Target, small ribosomal subunit protein bS6 from Candidatus Coatesbacteria: MRDYETTVVLSPELEADRLEAKLDGLRQLFGEGVEIKDQGVQKLAYPINHHTQARYLMVFHKNEPERIADIEAKLRLDESVIRFLTCRGE

Starting antibody Fv: VH: EVKLEESGGGLVQPGGSMKLSCAASGFMFDEYSMNWVRQSPEKGLEWVAEIFDPSNNSAIYYAESVKERFTILRDDSKSSVYLQMNSLRAEDTGIYYCSRLDAVDEGPYFFYMGVWGAGTTVTVSS VL: DIQMTQSPTSLSASVGETVTITCRTSENIFGYLTWYQQKQGKSPQVLVYNANSLEDGVPSRFSGSGSGTQYSLKINSLQPEDFGTYYCQHSKSFPLTFGGGTKLEIK

In silico complex, binder last:
Amino acid sequence: MRDYETTVVLSPELEADRLEAKLDGLRQLFGEGVEIKDQGVQKLAYPINHHTQARYLMVFHKNEPERIADIEAKLRLDESVIRFLTCRGE
Amino acid sequence: EVKLEESGGGLVQPGGSMKLSCAASGFMFDEYSMNWVRQSPEKGLEWVAEIFDPSNNSAIYYAESVKERFTILRDDSKSSVYLQMNSLRAEDTGIYYCSRLDAVDEGPYFFYMGVWGAGTTVTVSS
Amino acid sequence: DIQMTQSPTSLSASVGETVTITCRTSENIFGYLTWYQQKQGKSPQVLVYNANSLEDGVPSRFSGSGSGTQYSLKINSLQPEDFGTYYCQHSKSFPLTFGGGTKLEIK
């Protein structure tokens, strides 16, 4: 078990109830004890899929290193996730 | 075979004007955004301007230090990007690179300056 | 404007050593970070994009890490061809800004 930070960048169009469902899905994906900080919608320097803005989430989680590849594979398939980055905690 | 070649640098007096050119080859130029980046001993690398590809309406962005004095232009029929520099100052002295903005479009999207020219030197001195 | 602070400003190391260069940002750049290498007399070349992704042809002894406001470039088993200056650069928002550079000299 190690500490990780995953940045998740979401499409900005999610309605409030769909956003909460997405956050619940992320909590299930990352596992027990996950903390998600919503950094809000912010401008992008370069458009992604014609979006000029995106919602930024900072996800703090504990997982076995072997689980990270599976988590990221699932993020890659999620159409509302336009970008992600995982860094090991110090 | 992807190549960028800058030209047009030289010596110029303060208040003068100069036009830099960057000729591109080996890729579909009209699919890429292009940048000018300059380098000096005092400031290191400094982004100057970007012009987006035509599918993004060739949108233009400038560093605040050059805004209203410099103009970035592109000519897709000649695969070239230009930097018209007016009201030049001593602090504009440096090596000017043109660079191509590359994109990763599989998985996470990301953009970075993946191709750089060799640079052209601009010296602003009285 | 997002300020990019690199440390150290310069570094001397022997072949075979492991070195780490850091880049601190004045605000969260959410991993929109690129590392460039510039060898003396040459233009910059990309090493690492998206904070931790290696450009094609870059040796695996290079690795990037970090998130938020702190990022690092690590060079394992330093080779003679690795000397030069290293720059971080963010692309979170305009204006794009570079770090001040880290000059790596081989002992």

The site was a stretch of strands (including T7, Q39, Q42, Y56, M58 and R83 to C87) beside a loop running from L44 to I48. At the start, the antibody's CDR-L1 lay against the strands, while CDR-H2, CDR-H3 and CDR-L3 gathered around the loop's Y46.

Antibody residues carry H: or L: for the heavy or light chain, numbered sequentially rather than by an antibody scheme, and residues without a prefix are the target's. Every structure and outcome here was computed, and none was measured. Each mutant was built on, and compared with, the best design so far, which I call the working design.

The first mutant was L:N28F + L:F30I + L:F94M. L:N28 only grazed M58, but L:F30 lay across T7, Q39, Q42, Y56 and M58, with a backbone hydrogen bond to R83, and L:F94 rested on A45 and Y46. The result was a large predicted loss. No reliable pose emerged, possibly because two aromatic anchors went at once.

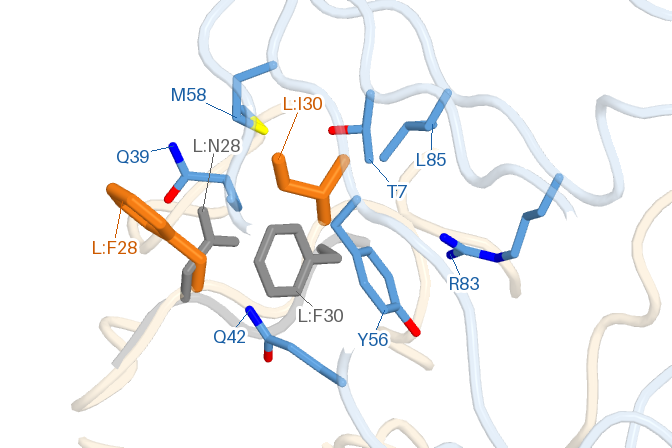
L:F30I and L:N28F overlaid on the earlier pose near Q39, Y56 and M58, with old side chains gray, new ones orange and target residues blue. The close-ups each come from a single predicted structure, whose polar contacts are dashed; the text goes by what most predictions agree on, which may be fewer bonds.

L:Y32G + L:F94N removed a tyrosine that hydrogen-bonded to Y56 and leaned on Y56 and R83, along with the ring on A45 and Y46. This was predicted to be very damaging. The complex could not be placed with confidence, and neither glycine nor asparagine offers much nonpolar surface in exchange for a ring.

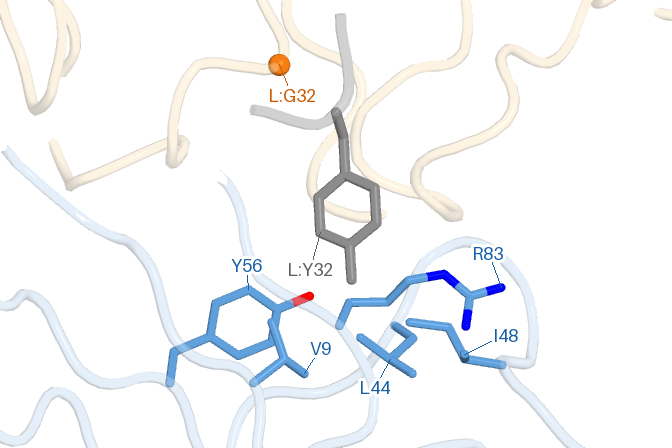
L:Y32G with target L44, Y56 and R83.

H:P108G + L:Y32H changed that tyrosine again, plus a CDR-H3 proline lying against R83 and F84. The pair was predicted to be tolerated, with no gain. The antibody sat differently: the histidine hydrogen-bonded to E5 and touched M58 and F60, while the glycine just brushed T7. New contacts may have offset the old ones, but the working design stayed.

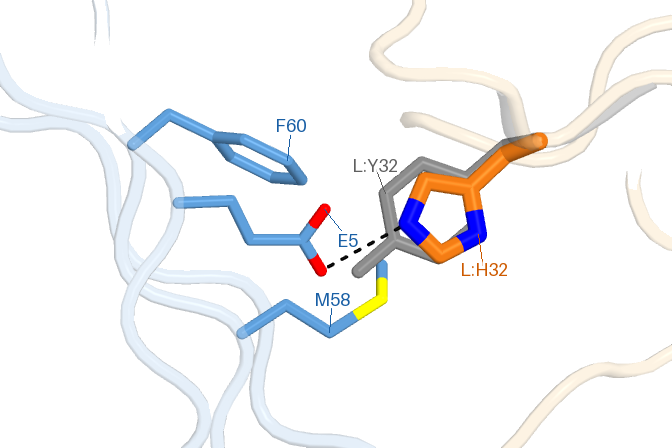
L:Y32H near E5, M58 and F60, with the old binder overlaid on the new pose.

In H:Y109R + H:F111G + L:Y32H, the same histidine came with two other CDR-H3 mutations. H:Y109 had contacted I48 and hydrogen-bonded to N49, and H:F111 had pressed against Y46. The mutant badly underperformed in silico and gave no dependable pose. Since the histidine had been tolerated in other company, the missing heavy-chain rings were the likelier cause.

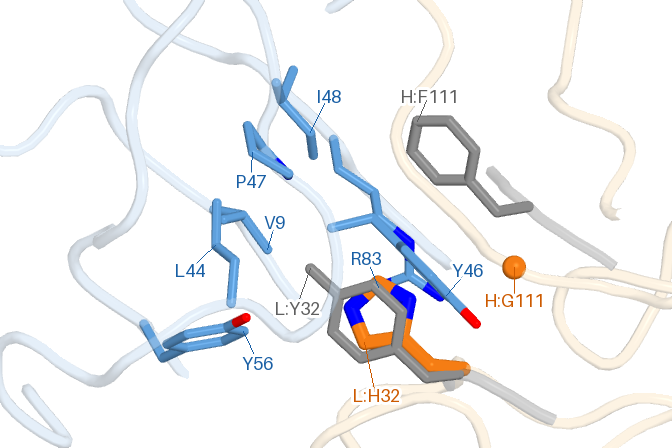
L:Y32H and H:F111G overlaid on the earlier pose, with Y46, I48, Y56 and R83.

H:G107A + H:F111Y + L:Y32R altered a glycine that skimmed R76, the ring on Y46 and the tyrosine on Y56 and R83. It was far inferior by the score, and its placement was uncertain. An arginine beside R83 could be repelled, and an added hydroxyl might fit poorly near Y46, but these effects could not be separated.

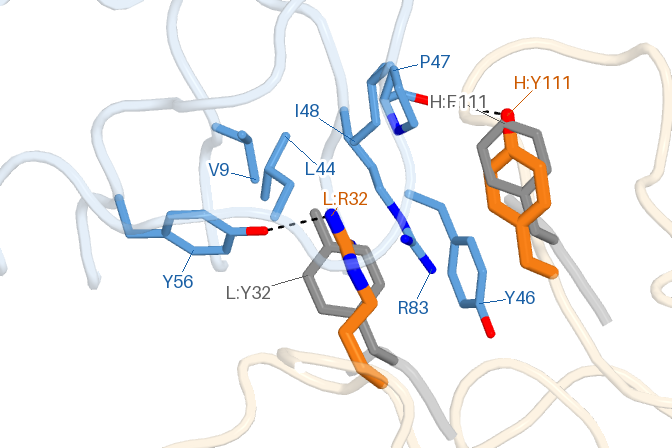
L:Y32R and H:F111Y with Y46, Y56 and R83.

Next came L:N52Y + L:K92D. L:N52 lay at the fringe, by L85 and T86, while L:K92 hydrogen-bonded to Q42 and paired its backbone with that of A45. A predicted loss followed, with no trustworthy pose. The short, acidic aspartate may have suited the Q42 neighborhood poorly, or the tyrosine may have crowded the edge.

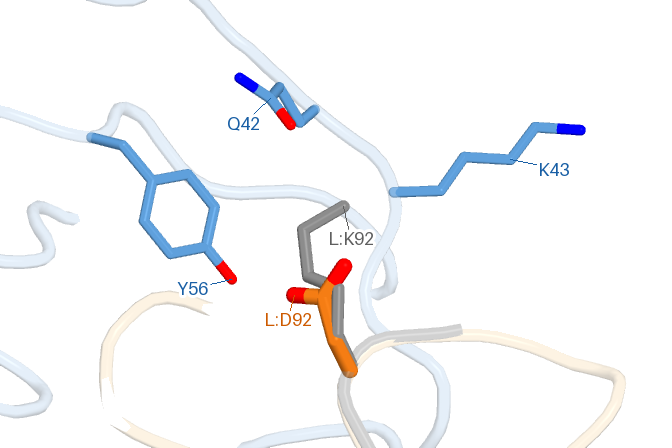
L:K92D overlaid on the earlier pose beside Q42, K43 and Y56.

H:Y109N + H:F111W shrank the residue on I48 and N49 and enlarged the one on Y46. This combination underperformed in silico. The pose shifted, leaving the tryptophan on Q39 and the asparagine only just reaching Q39 and Q42, and H:P108 lost R83. CDR-H3 had apparently lost its hold on the target loop.

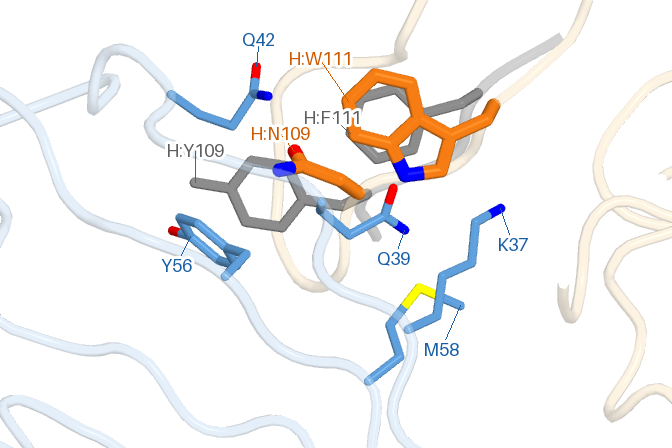
H:F111W and H:Y109N near Q39 and Q42, with the old binder overlaid on the new pose.

L:F30Y + L:S91L added a hydroxyl to the ring spanning the strands and enlarged a serine that lightly touched A45 and Y46. The predicted loss was large. With no credible pose to inspect, crowding by either larger side chain remained only a guess.

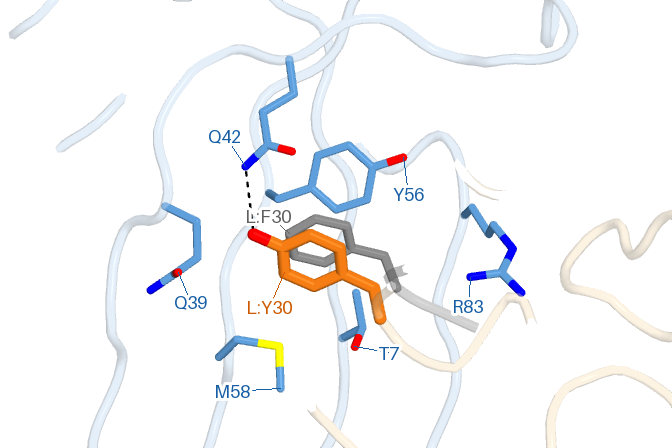
L:F30Y with T7, Q39, Q42, Y56 and M58.

With H:F111L + L:N50V, the ring on Y46 became aliphatic, as did an asparagine that hydrogen-bonded to R83. The score put this far below the working design, and the binding mode was unresolved. Valine's side chain cannot hydrogen-bond, and leucine lacks a flat face to lay against tyrosine, so both could have contributed.

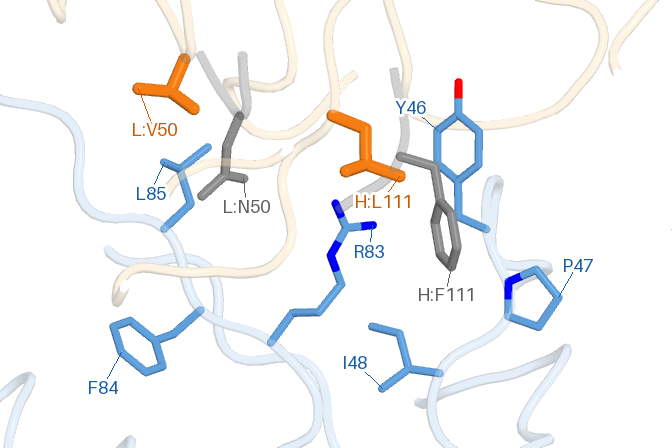
H:F111L and L:N50V with Y46, R83 and L85.

H:N56G + L:F94M paired a residue at the margin of P47 with the phenylalanine on A45 and Y46. It was predicted to be severely damaging, again without a settled pose. H:N56 made so little contact that suspicion fell mainly on L:F94M, although glycine could also have loosened CDR-H2.

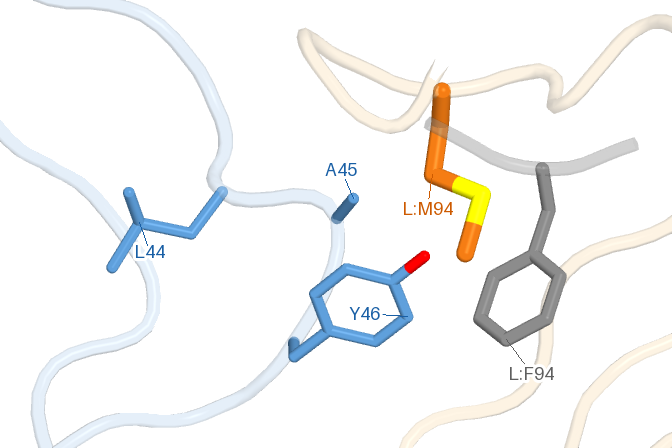
L:F94M beside L44, A45 and Y46.

H:L101G + H:Y109W + H:F111W changed two residues touching Y46 and the tyrosine on I48 and N49. The mutant was inferior by the score. H:W109 lay on I48 and R83, H:W111 kept Y46, and L:S67 and L:S91 gained packing against E5 and Y46, respectively. However, H:G101 made no lasting contact and the N49 hydrogen bond was gone, so bigger rings seemingly could not cover those losses.

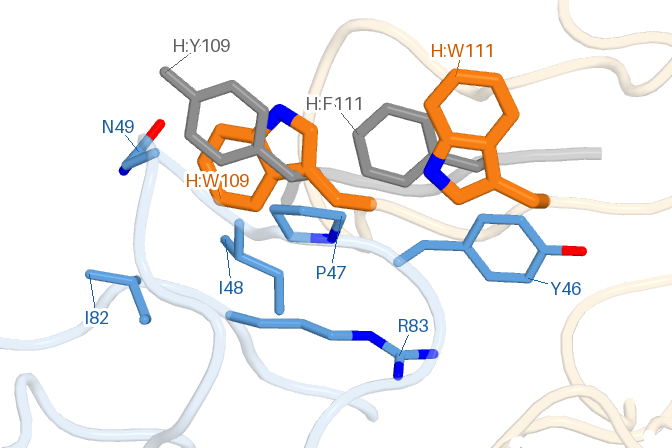
H:Y109W and H:F111W with Y46, I48, N49 and R83.

H:L101N + L:K92R put a polar group in place of the leucine on Y46 and a bulkier cation in place of the lysine at Q42 and A45. It fell far short in silico, yielding no convincing pose. As with glycine before, taking nonpolar surface from H:101 may have hurt, though the arginine could share the blame.

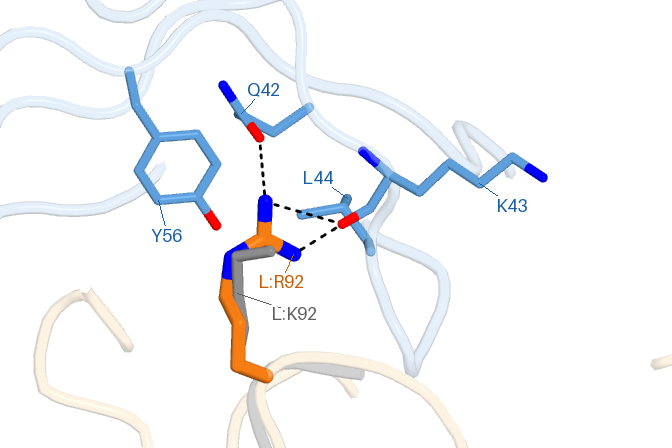
L:K92R with Q42, K43, L44 and Y56.

L:G31M + L:Y32Q replaced a glycine whose backbone bonded to R83 and the tyrosine on Y56 and R83. The score was essentially unchanged, so the pair was not kept. The methionine reached L85 and C87, the glutamine hydrogen-bonded to R83, and a backbone bond to R83 passed from L:F30 to H:Y109. The tyrosine therefore looked replaceable when other contacts made up for it.

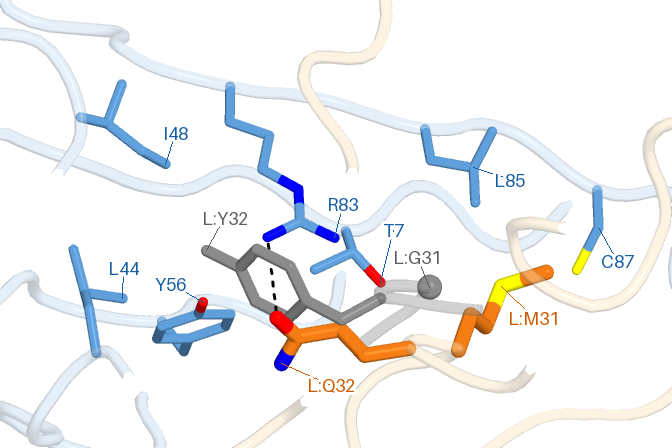
L:Y32Q and L:G31M with Y56, R83, L85 and C87.

H:L101I + L:F30D reshaped the leucine on Y46 and exchanged the broad ring on the strands for a small acid. This was predicted to be advantageous and became the working design. The isoleucine held Y46, while the aspartate kept only Y56 and the backbone bond to R83. H:Y109 gained packing and a backbone bond with I82, and H:F111 reached I48, though the L:S67 bond to E5 and the L:K92 bond to A45 disappeared. A better-seated CDR-H3 may have outweighed the light chain's losses.

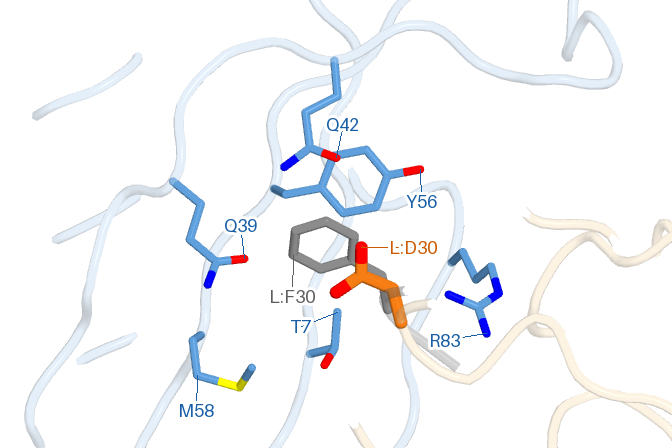
L:F30D with Q39, Q42, Y56, M58 and R83.

H:P108L + L:D30F + L:S91A then changed the proline on R83 and F84, reverted the aspartate on Y56 and trimmed the serine near A45 and Y46. It outperformed the working design in silico, and all three mutations were carried forward. In a shifted pose, H:L108 spanned T7, R83, F84 and L85, L:F30 covered Q39, Q42, Y56 and M58, and L:A91 remained marginal. R83 gained a salt bridge from H:D105, a backbone bond from H:G107 and packing from H:Y109, while the recent I82 and I48 contacts lapsed. Leucine's reach and the freer backbone plausibly helped CDR-H3 settle around R83, though no mutation was tested alone.

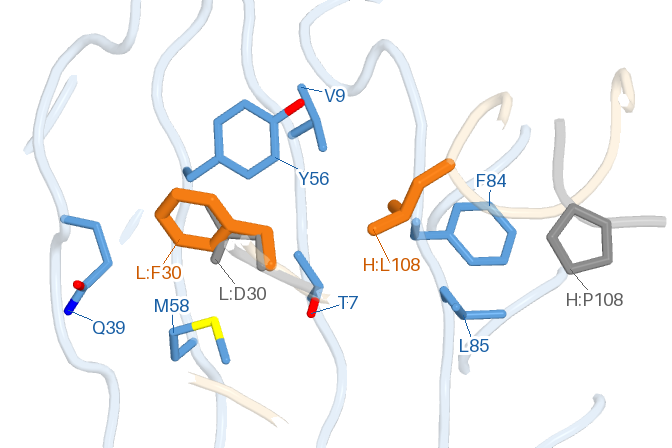
H:P108L and L:D30F near T7, Y56, M58, F84 and L85, with the old binder overlaid on the new pose.

L:F30D + L:F94N removed the restored ring from the strands and the ring from A45 and Y46. A steep predicted loss resulted, with no secure pose. Aspartate at L:30 had been part of a gain earlier, whereas every mutant lacking L:F94 had fared very poorly. That pointed to L:F94N, although the shifted pose may also have depended more on L:F30.

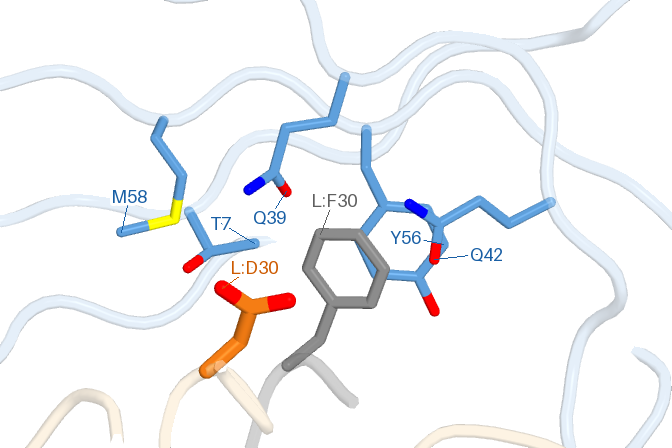
L:F30D with T7, Q39, Q42, Y56 and M58.

L:G31R + L:K92L changed a glycine that by now had no stable contact, and the lysine that bonded to Q42 and paired with the A45 backbone. The mutant was superior by the score, and both mutations were kept. The arginine lay against C87, while the leucine gave up Q42 but preserved the backbone pairing. The Q42 bond was evidently dispensable, and the added reach toward C87 may have helped, but the contacts did not fully explain the gain.

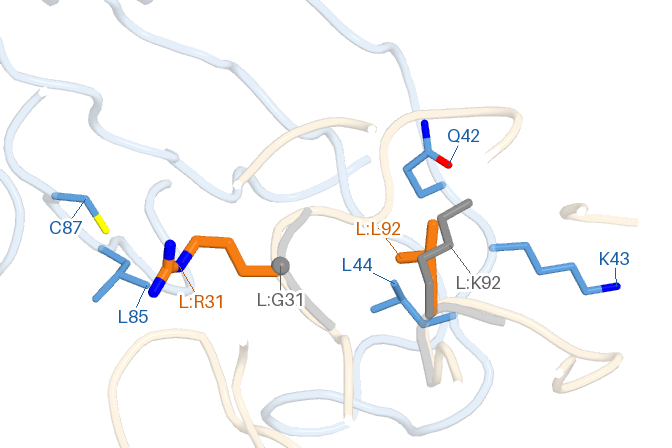
L:K92L and L:G31R with Q42, L44, L85 and C87.

H:D105I + H:F111M replaced the aspartate salt-bridged to R83 and the ring on Y46. It was predicted to be highly damaging and was discarded. The methionine still touched Y46, but the isoleucine scarcely reached R83, and H:Y109 lost that residue too. Losing the charge partner probably unsettled the contacts around R83, perhaps compounded by the missing ring.

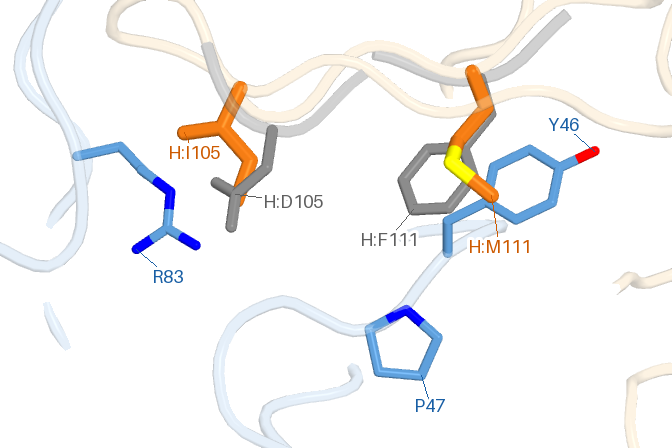
H:D105I and H:F111M with Y46, P47 and R83.

The best design overall carried H:L101I + H:P108L + L:G31R + L:S91A + L:K92L. It was far superior to the start by the score, and its interface was predicted with confidence.

Final Fv: VH: EVKLEESGGGLVQPGGSMKLSCAASGFMFDEYSMNWVRQSPEKGLEWVAEIFDPSNNSAIYYAESVKERFTILRDDSKSSVYLQMNSLRAEDTGIYYCSRIDAVDEGLYFFYMGVWGAGTTVTVSS VL: DIQMTQSPTSLSASVGETVTITCRTSENIFRYLTWYQQKQGKSPQVLVYNANSLEDGVPSRFSGSGSGTQYSLKINSLQPEDFGTYYCQHALSFPLTFGGGTKLEIK

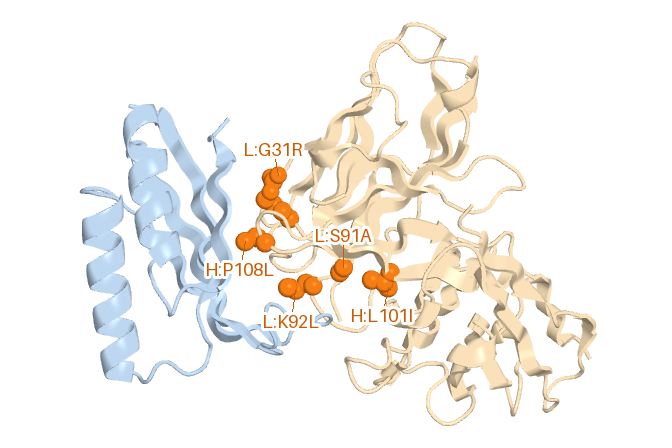
The final complex, with the target pale blue, the binder pale orange and side chains that differ from the start shown as orange spheres.

Taken together, the predictions favored enclosing Y46, with a hydrogen bond from H:E50, aromatic rings at H:52, H:111 and L:94, and a branched nonpolar side chain at H:101. Around R83 they favored an acid at H:105, a backbone bond from H:G107, tyrosine at H:109 and a leucine at H:108 reaching T7, F84 and L85. On the strands, the best design used L:F30 across Q39, Q42, Y56 and M58, L:Y32 on Y56, a long side chain at L:31 toward C87, and L:S67 bonded to E5. L:92 kept its backbone pairing with A45 without needing a charge, next to a small residue at L:91.

The predictions argued against replacing L:F94 or H:F111, even with another aromatic at H:111, against glycine or asparagine at H:101, and against removing the acid facing R83. L:30 and L:32 were more forgiving, depending on the accompanying mutations. Because every mutant combined mutations, these preferences remain inferences about predicted binding.